Substitutions in a nanobody against a YbaB/EbfC family protein

Our target is the YbaB/EbfC family nucleoid-associated protein from a Saprospiraceae bacterium.

Here is its sequence: MIDQLFGNLEEQQKQMKENLRKIPVTVQSADGAISIEMNAAREIRNVSISESALEENGVEYVEDILVTLLNEAMDKVQIEESNAMQTQMQQLLPGGLGGLSSLFK

And here is the starting nanobody, numbered sequentially along the chain: EVQLVESGGGLVQAGGSLRLSCVASGIPYGLFLMAWYRQPPGNERDWVATILNDETAYADSVKGRFTVSRDNAKNTLYLQMNSLEPEDTATYYCWDIWRNIWGQGTLVTVSS

Computed backbone of the complex, before any changes:
């Protein structure tokens, strides 16, 4: 049944992950002194903390900002995952559920 | 790991309403292609409703009475069941079709 819906489900899941890897997700503090770079496949590429942010504000401030940025990044990733899935479903099922009606009795 | 847990079942009188929930955990991409099935006592599982993004489809026996919806912020699939009849008595299952994962079911009993 699943293969009838999508052909090769495993290949479609691999394609989804590859598409997500191409989508950058960058979050930064308001002044840009602290930043996280990753992709929508949840792969973190870089974390950057300026020396001035640490010296002027201390470790606890930097830690608090990182928590905020990580949560923001996860929210952005979820949005990009949803958008990518909608796009892939539109490509696989251009007629939507109408293309699947024979599989649901 | 991805898990689906249904809830909201119970005993209700004919003509009443229930709202079932199916909460997904461990879902990285949200709920996109989902279905509700039901298994009446002593019978096979029957299709109830399917949702793909915002498009919905329903079995003829439930059209106009049941509404499927989802809230991806909560990773939750819903089934609003109105004007319940005794023949709606069944264990209701949610199915994530894309991931091929079933929930454990929630029992709905409609008394006459």
């Amino acid at each position: 049944m699943i293969d009838q819906l999508f052909g090769n489900l495993e290949e479609q899941q691999k394609q989804m992950k590859e598409n997500l890897r191409k989508i950058p997700v960058t979050v930064q503090s308001a002044d840009g002194a602290i930043s996280i770079e990753m992709n929508a496949a949840r792969e973190i590429r870089n974390v950057s903390i300026s020396e001035s942010a640490l010296e002027e504000n201390g470790v606890e401030y930097v830690e608090d900002i990182l928590v905020t940025l990580l949560n923001e990044a996860m929210d952005k990733v979820q949005i990009e995952e949803s958008n990518a899935m909608q796009t892939q479903m539109q490509q696989l099922l251009p007629g939507g559920l109408g293309g699947l009606s024979s599989l649901f009795k | 790991e991805v898990q689906l847990v249904e809830s909201g079942g119970g005993l209700v009188q004919a003509g009443g309403s229930l709202r079932l929930s199916c909460v997904a955990s461990g879902i990285p991409y949200g709920l996109f292609l989902m279905a509700w099935y039901r298994q009446p006592p002593g019978n096979e599982r029957d299709w109830v409703a399917t949702i793909l993004n915002d498009e919905t489809a329903y079995a003829d026996s439930v059209k106009g009475r049941f509404t499927v919806s989802r809230d991806n912020a909560k990773n939750t699939l819903y089934l609003q069941m109105n004007s319940l009849e005794p023949e709606d008595t069944a264990t209701y299952y949610c199915w994530d079709i894309w991931r091929n994962i079933w929930g454990q079911g929630t029992l709905v009993t409609v008394s006459s």

Every structure and binding outcome here is a prediction from a modeled interface, not a measurement.

We begin with proline 28 to serine and leucine 33 to arginine, in the nanobody's CDR1. One would expect this mutant to bind far more weakly than the starting sequence, which remains our working design. Pro28 grazes target Arg42 and Glu81, and Leu33 rests against target Phe6, but the mutant cannot be placed reliably. A charge in greasy surroundings is a plausible cause, though losing the rigid proline may also matter.

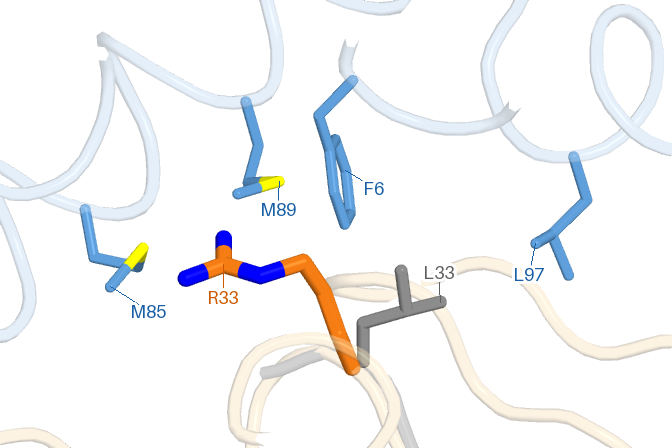
Leucine 33 to arginine, overlaid on the earlier pose near target Phe6, Met85 and Met89, with the old side chain gray, the new one orange and target residues blue. Only one of the repeated predictions is pictured each time, with dashes for its possible hydrogen bonds; the text goes by what most predictions agree on, which may be fewer bonds.

Now take proline 28 to lysine and leucine 33 to lysine. With the working design as the baseline, the pair sharply lowers predicted affinity and is dropped. Again no dependable pose emerges. Lysine, like arginine, would bring a charge to where leucine meets target Phe6, so the same explanation may apply.

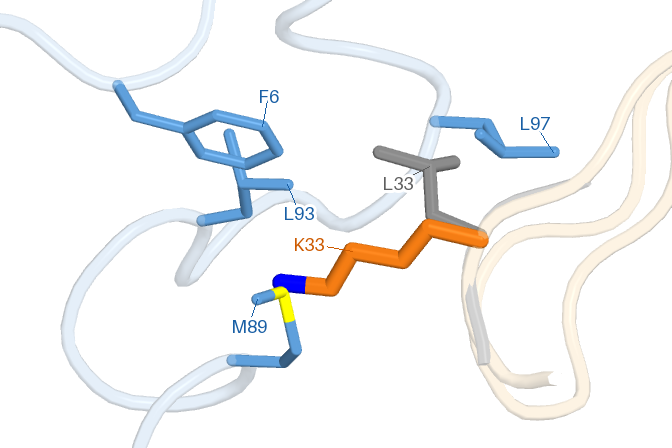
Leucine 33 to lysine, overlaid on the earlier pose near target Phe6, Met89 and Leu97.

Per the model, threonine 56 to glutamate, in CDR2, probably leaves recognition of the target intact. Either side chain only brushes target Leu97, which suggests a peripheral position with room for a charge. We keep Thr56.

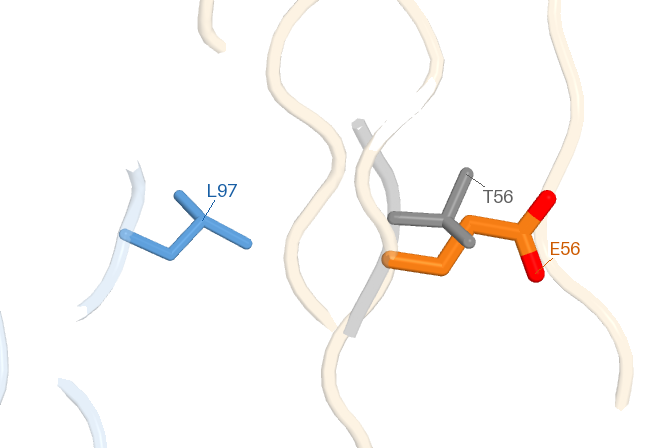
Threonine 56 to glutamate, beside target Leu97.

Swapping leucine 33 to tyrosine and tryptophan 98 to glycine is predicted to leave the nanobody a much weaker binder, and neither is kept. Trp98, in CDR3, lies against target Phe6, Leu9, Gln12, Gln13, Met85, Met89 and Leu92. Glycine has no side chain to fill that space, which could explain why the mutant finds no convincing pose, but we cannot separate this from the tyrosine's effect.

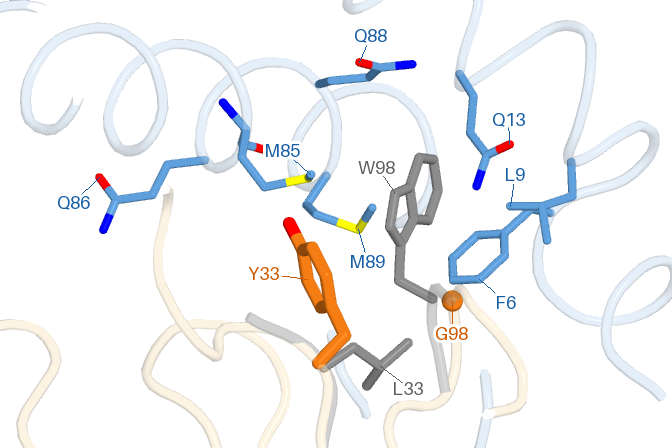
Tryptophan 98 to glycine and leucine 33 to tyrosine, overlaid on the earlier pose near target Phe6, Leu9, Gln13 and Met85.

If you change alanine 57 to glutamate in CDR2, predicted binding stays put. Alanine hardly reaches target Leu97, while the longer glutamate settles against it, apparently to no net benefit. The working design is unchanged.

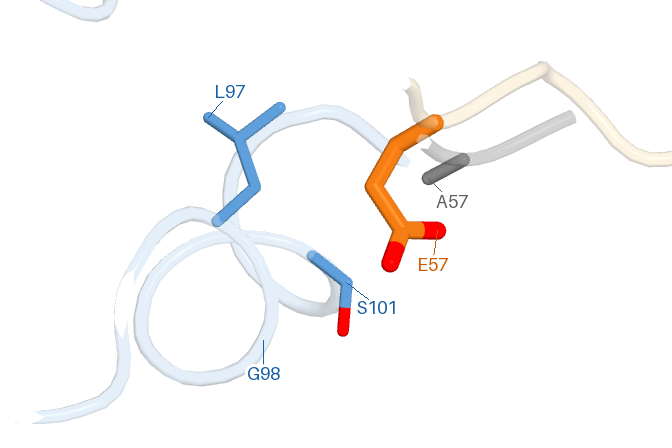
Alanine 57 to glutamate, with target Leu97, Gly98 and Ser101.

Next come phenylalanine 32 to tyrosine and leucine 33 to phenylalanine, in CDR1. One would expect this mutant to bind more tightly, and it becomes the working design. Tyr32 keeps the ring's contacts with target Ser82 and Met85, and adds hydrogen bonds to target Glu81 and the Gln78 backbone. Position 33 trades target Phe6 for Met85 and Met89, whose flexible, sulfur-bearing side chains suit an aromatic ring. Among other shifts, the nanobody's Asn53 gains a hydrogen bond to the target's Ser82 backbone. Either substitution, or both, could supply the gain.

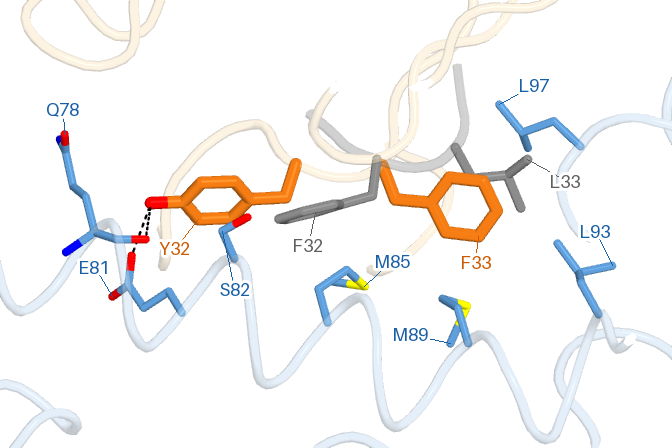
Phenylalanine 32 to tyrosine and leucine 33 to phenylalanine, with target Gln78, Glu81, Met85 and Met89.

With that new baseline, phenylalanine 33 to asparagine greatly lowers computed affinity, so Phe33 stays. The ring that lay against target Met85 and Met89 is gone, and the pose becomes uncertain. This substitution comes alone, so it is direct evidence about position 33, where a small polar amide seems a poor match for the methionines.

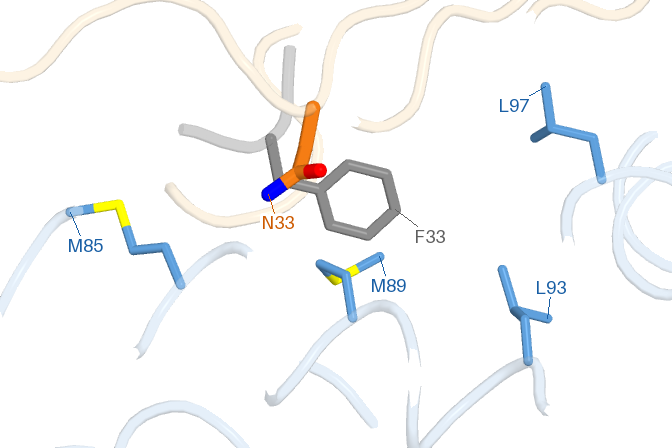
Phenylalanine 33 to asparagine, with target Met85, Met89, Leu93 and Leu97.

Per the model, threonine 50 to valine with leucine 52 to valine, both in CDR2, probably impairs recognition, and we keep neither. Position 50 touches target Leu97 either way. The shorter Val52 holds on to target Met89 and Leu97 but loses Met85, while the nanobody's Tyr32 lets go of target Glu81 and its Asn53 loses the bond to the target's Ser82 backbone. Together these suggest a looser fit.

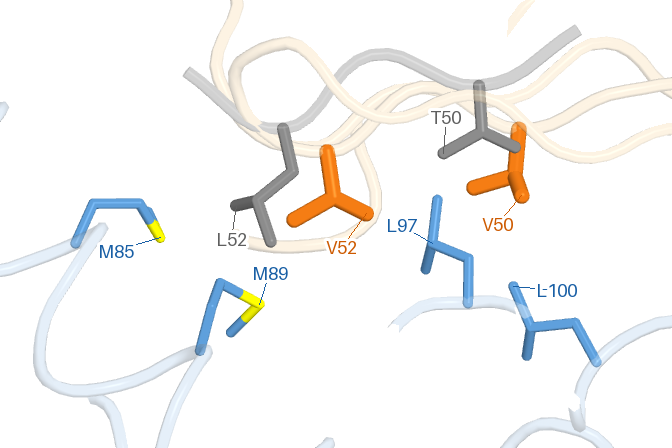
Leucine 52 to valine and threonine 50 to valine, with target Met85, Met89 and Leu97.

Swapping tyrosine 32 to phenylalanine and isoleucine 97 to glutamine is expected to leave a weaker binder, so we set the pair aside. Phe32 still sits against the target helix but, lacking the hydroxyl, cannot bond to target Gln78 or Glu81. In CDR3, position 97 makes only glancing contacts before and after. That points toward the hydroxyl, although the glutamine may contribute.

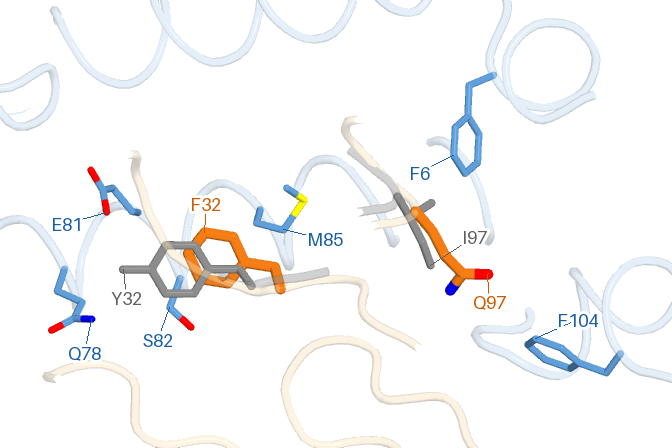
Tyrosine 32 to phenylalanine and isoleucine 97 to glutamine, with target Phe6, Gln78, Glu81 and Phe104.

If you change glutamate 55 to methionine and threonine 56 to tyrosine in CDR2, predicted binding goes down, and the working design stands. Glu55 leans on target Leu97 and hydrogen-bonds to its backbone, while Thr56 skims the same residue. Methionine's side chain cannot replace that bond and tyrosine adds bulk, but without a trustworthy pose the cause stays open.

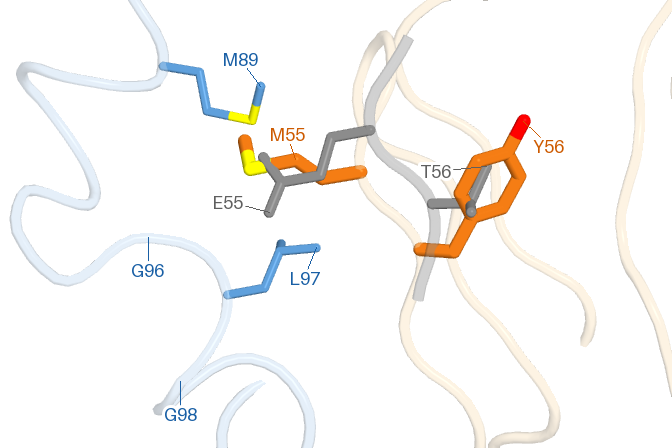
Glutamate 55 to methionine and threonine 56 to tyrosine, with target Gly96, Leu97 and Gly98.

Back in CDR1, consider tyrosine 29 to glutamate with phenylalanine 33 to alanine. One would expect weaker binding than with the working design, which we retain. Tyr29 only grazes target Arg42 and Glu81, whereas Glu29 presses against that glutamate, bringing negative charges together. Ala33 gives up target Met85 and Met89 for a faint touch on Phe6. Repulsion and lost packing could both count.

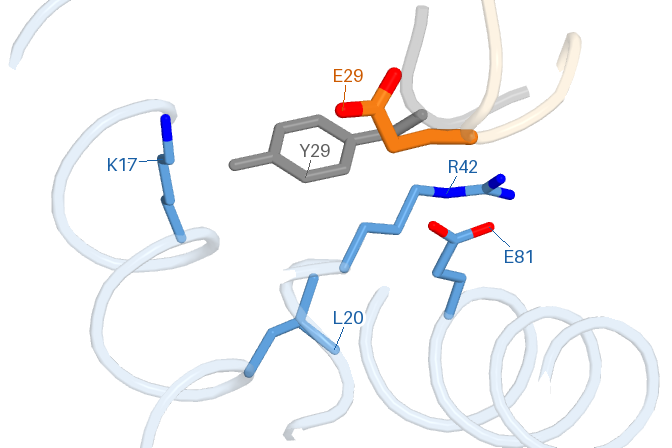
Tyrosine 29 to glutamate, with target Lys17, Leu20, Arg42 and Glu81.

Against the same baseline, tyrosine 32 to lysine with phenylalanine 33 to threonine lowers predicted affinity steeply and is discarded. No reliable complex emerges. Both rings that met target Met85 are gone, along with the hydroxyl that reached target Gln78 and Glu81, and these polar replacements presumably cannot cover the same surface.

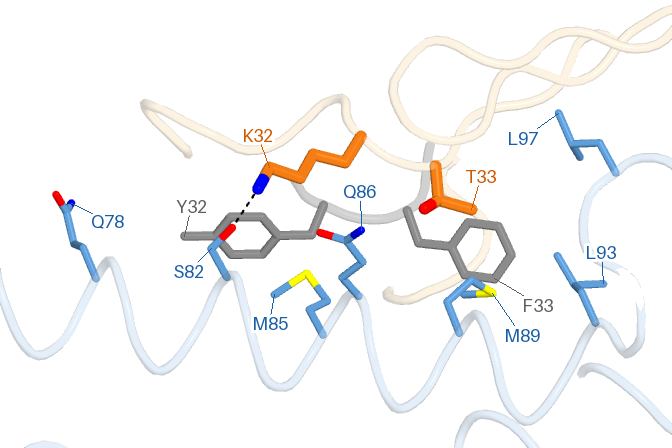
Tyrosine 32 to lysine and phenylalanine 33 to threonine, with target Gln78, Ser82, Met85 and Met89.

Per the model, tyrosine 29 to glycine with glutamate 55 to arginine probably impairs recognition severely, so neither goes forward. Glycine removes a lightly engaged ring and may loosen CDR1, while arginine reverses the charge of the residue bonded to the target's Leu97 backbone. With no settled pose, contacts cannot tell us which matters more.

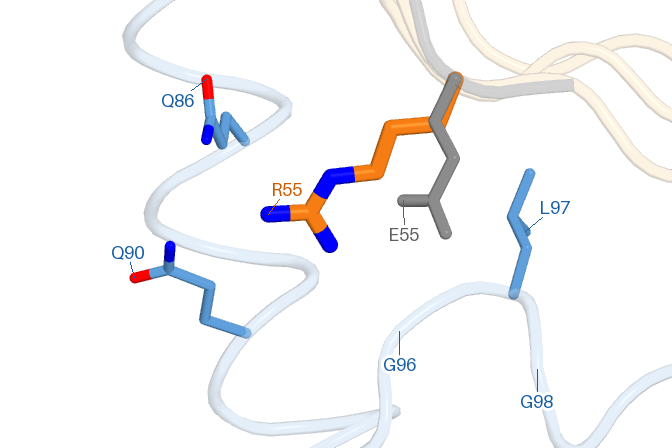
Glutamate 55 to arginine, overlaid on the earlier pose near target Gln86, Gln90 and Leu97.

Swapping glycine 30 to lysine and leucine 52 to isoleucine is predicted to leave a far weaker binder, which we pass over. Gly30, in CDR1, sits at the edge of target Arg42 and Glu81, and Leu52 nestles among target Met85, Met89 and Leu97. Lysine might strain the loop or repel the arginine, and isoleucine's branch near the backbone might fit badly, but the mutant's placement is too uncertain to say.

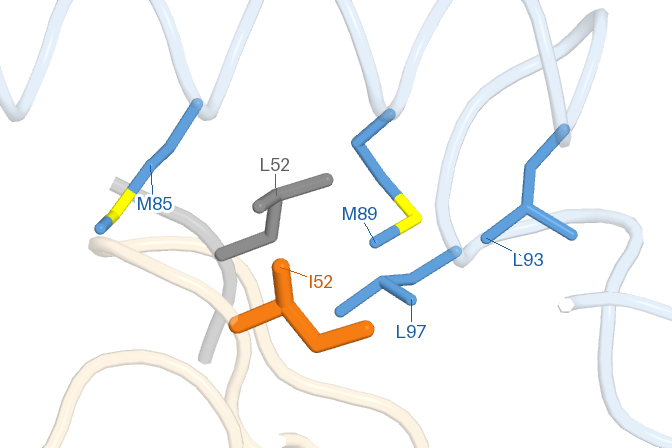
Leucine 52 to isoleucine, with target Met85, Met89, Leu93 and Leu97.

If you change asparagine 53 to glycine in CDR2 and isoleucine 97 to valine in CDR3, computed binding stays about level, and so we keep the working design. Gly53 loses the hydrogen bonds to target Ser82, and the nanobody's Tyr32 loses its bond to target Glu81. Meanwhile Val97 sits more firmly on target Phe6, and the nanobody's Phe33 picks up target Phe104. Either the packing compensates or those bonds contribute little.

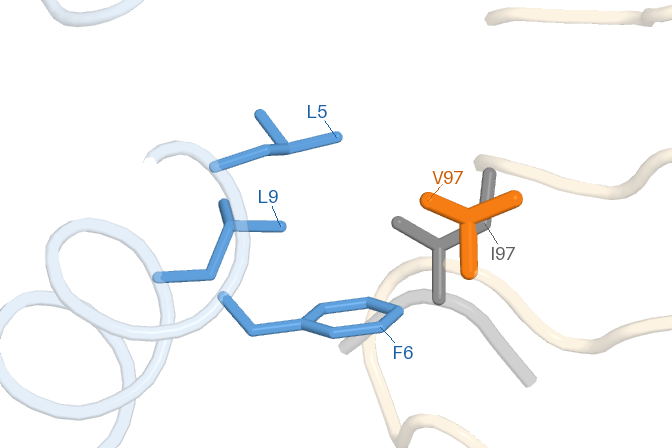
Isoleucine 97 to valine, with target Leu5, Phe6 and Leu9.

Now for leucine 52 to glutamate and glutamate 55 to tyrosine. One would expect this mutant to bind much more weakly than the working design, and it is dropped. It has no credible pose. Glu52 would put a charge among target Met85, Met89 and Leu97, a likely penalty, while Tyr55 replaces the partner of the target's Leu97 backbone with a bulky ring.

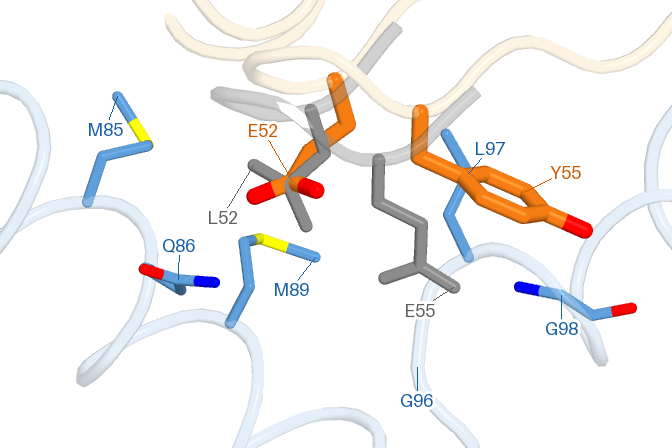
Leucine 52 to glutamate and glutamate 55 to tyrosine, with target Met85, Met89 and Leu97.

With the working design as the baseline, tyrosine 29 to phenylalanine raises predicted affinity, and we carry it forward. Where tyrosine merely skimmed target Arg42 and Glu81, phenylalanine tucks against target Met16, Leu20, Glu81 and Met85. The backbone of the nanobody's Gly30 also gains a hydrogen bond to target Glu81. Only a hydroxyl has gone, so its removal seems to let the ring settle into a largely nonpolar site.

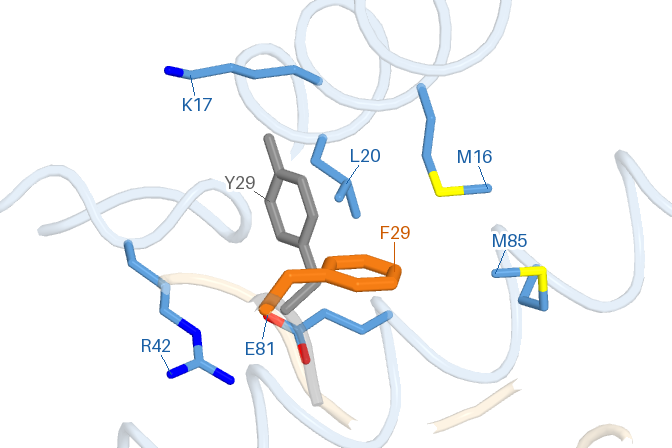
Tyrosine 29 to phenylalanine, with target Met16, Leu20, Glu81 and Met85.

Per the model, glutamate 55 to isoleucine with alanine 57 to glutamate probably enhances recognition, and both join the working design. Ile55 gives up the backbone hydrogen bond but lies against target Leu100 as well as Leu97. Position 57 moves from target Leu97 to Leu100 and Ser101, and the nanobody's Leu52 also reaches Leu100. Broader packing plausibly outweighs the lost bond. Glu57 alone made little difference earlier, but in another background, so we cannot credit isoleucine alone.

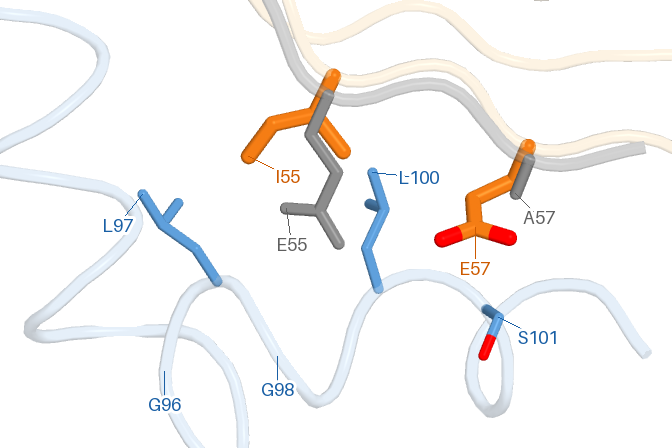
Glutamate 55 to isoleucine and alanine 57 to glutamate, with target Leu97, Leu100 and Ser101.

That is our best design overall, carrying Phe29, Tyr32, Phe33, Ile55 and Glu57. It is predicted to bind far better than the start, with moderate confidence in the modeled interface.

Its sequence is: EVQLVESGGGLVQAGGSLRLSCVASGIPFGLYFMAWYRQPPGNERDWVATILNDITEYADSVKGRFTVSRDNAKNTLYLQMNSLEPEDTATYYCWDIWRNIWGQGTLVTVSS

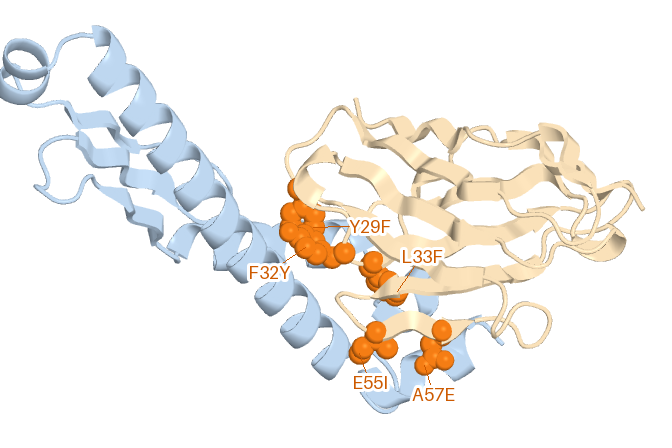
The whole final complex, with the target pale blue, the nanobody pale orange and side chains that differ from the start as orange spheres.

So what does this target want? The predictions favor nonpolar side chains fitted to its helices, with hydrogen bonds alongside. In CDR1, that means phenylalanine at 29 against target Met16 and Met85, tyrosine at 32 bonding to target Gln78 and Glu81, and phenylalanine at 33 against target Met85 and Met89. In CDR2, they favor leucine at 52 and isoleucine at 55, accompanied by glutamate at 57, around target Leu100. The nanobody's Trp98 spans a broad patch and looks worth preserving. Its Trp47 and Trp95 cover target Phe104 and Ile2 respectively, though neither is tested here, while its positions 53, 56 and 97 tolerate some change.

The predictions argue most directly against a small polar residue at nanobody position 33. On the less certain evidence of paired substitutions, they also discourage charges at 29, 32, 33 or 52, valine or isoleucine at 52, arginine, tyrosine or methionine at 55, and stripping the ring from 98.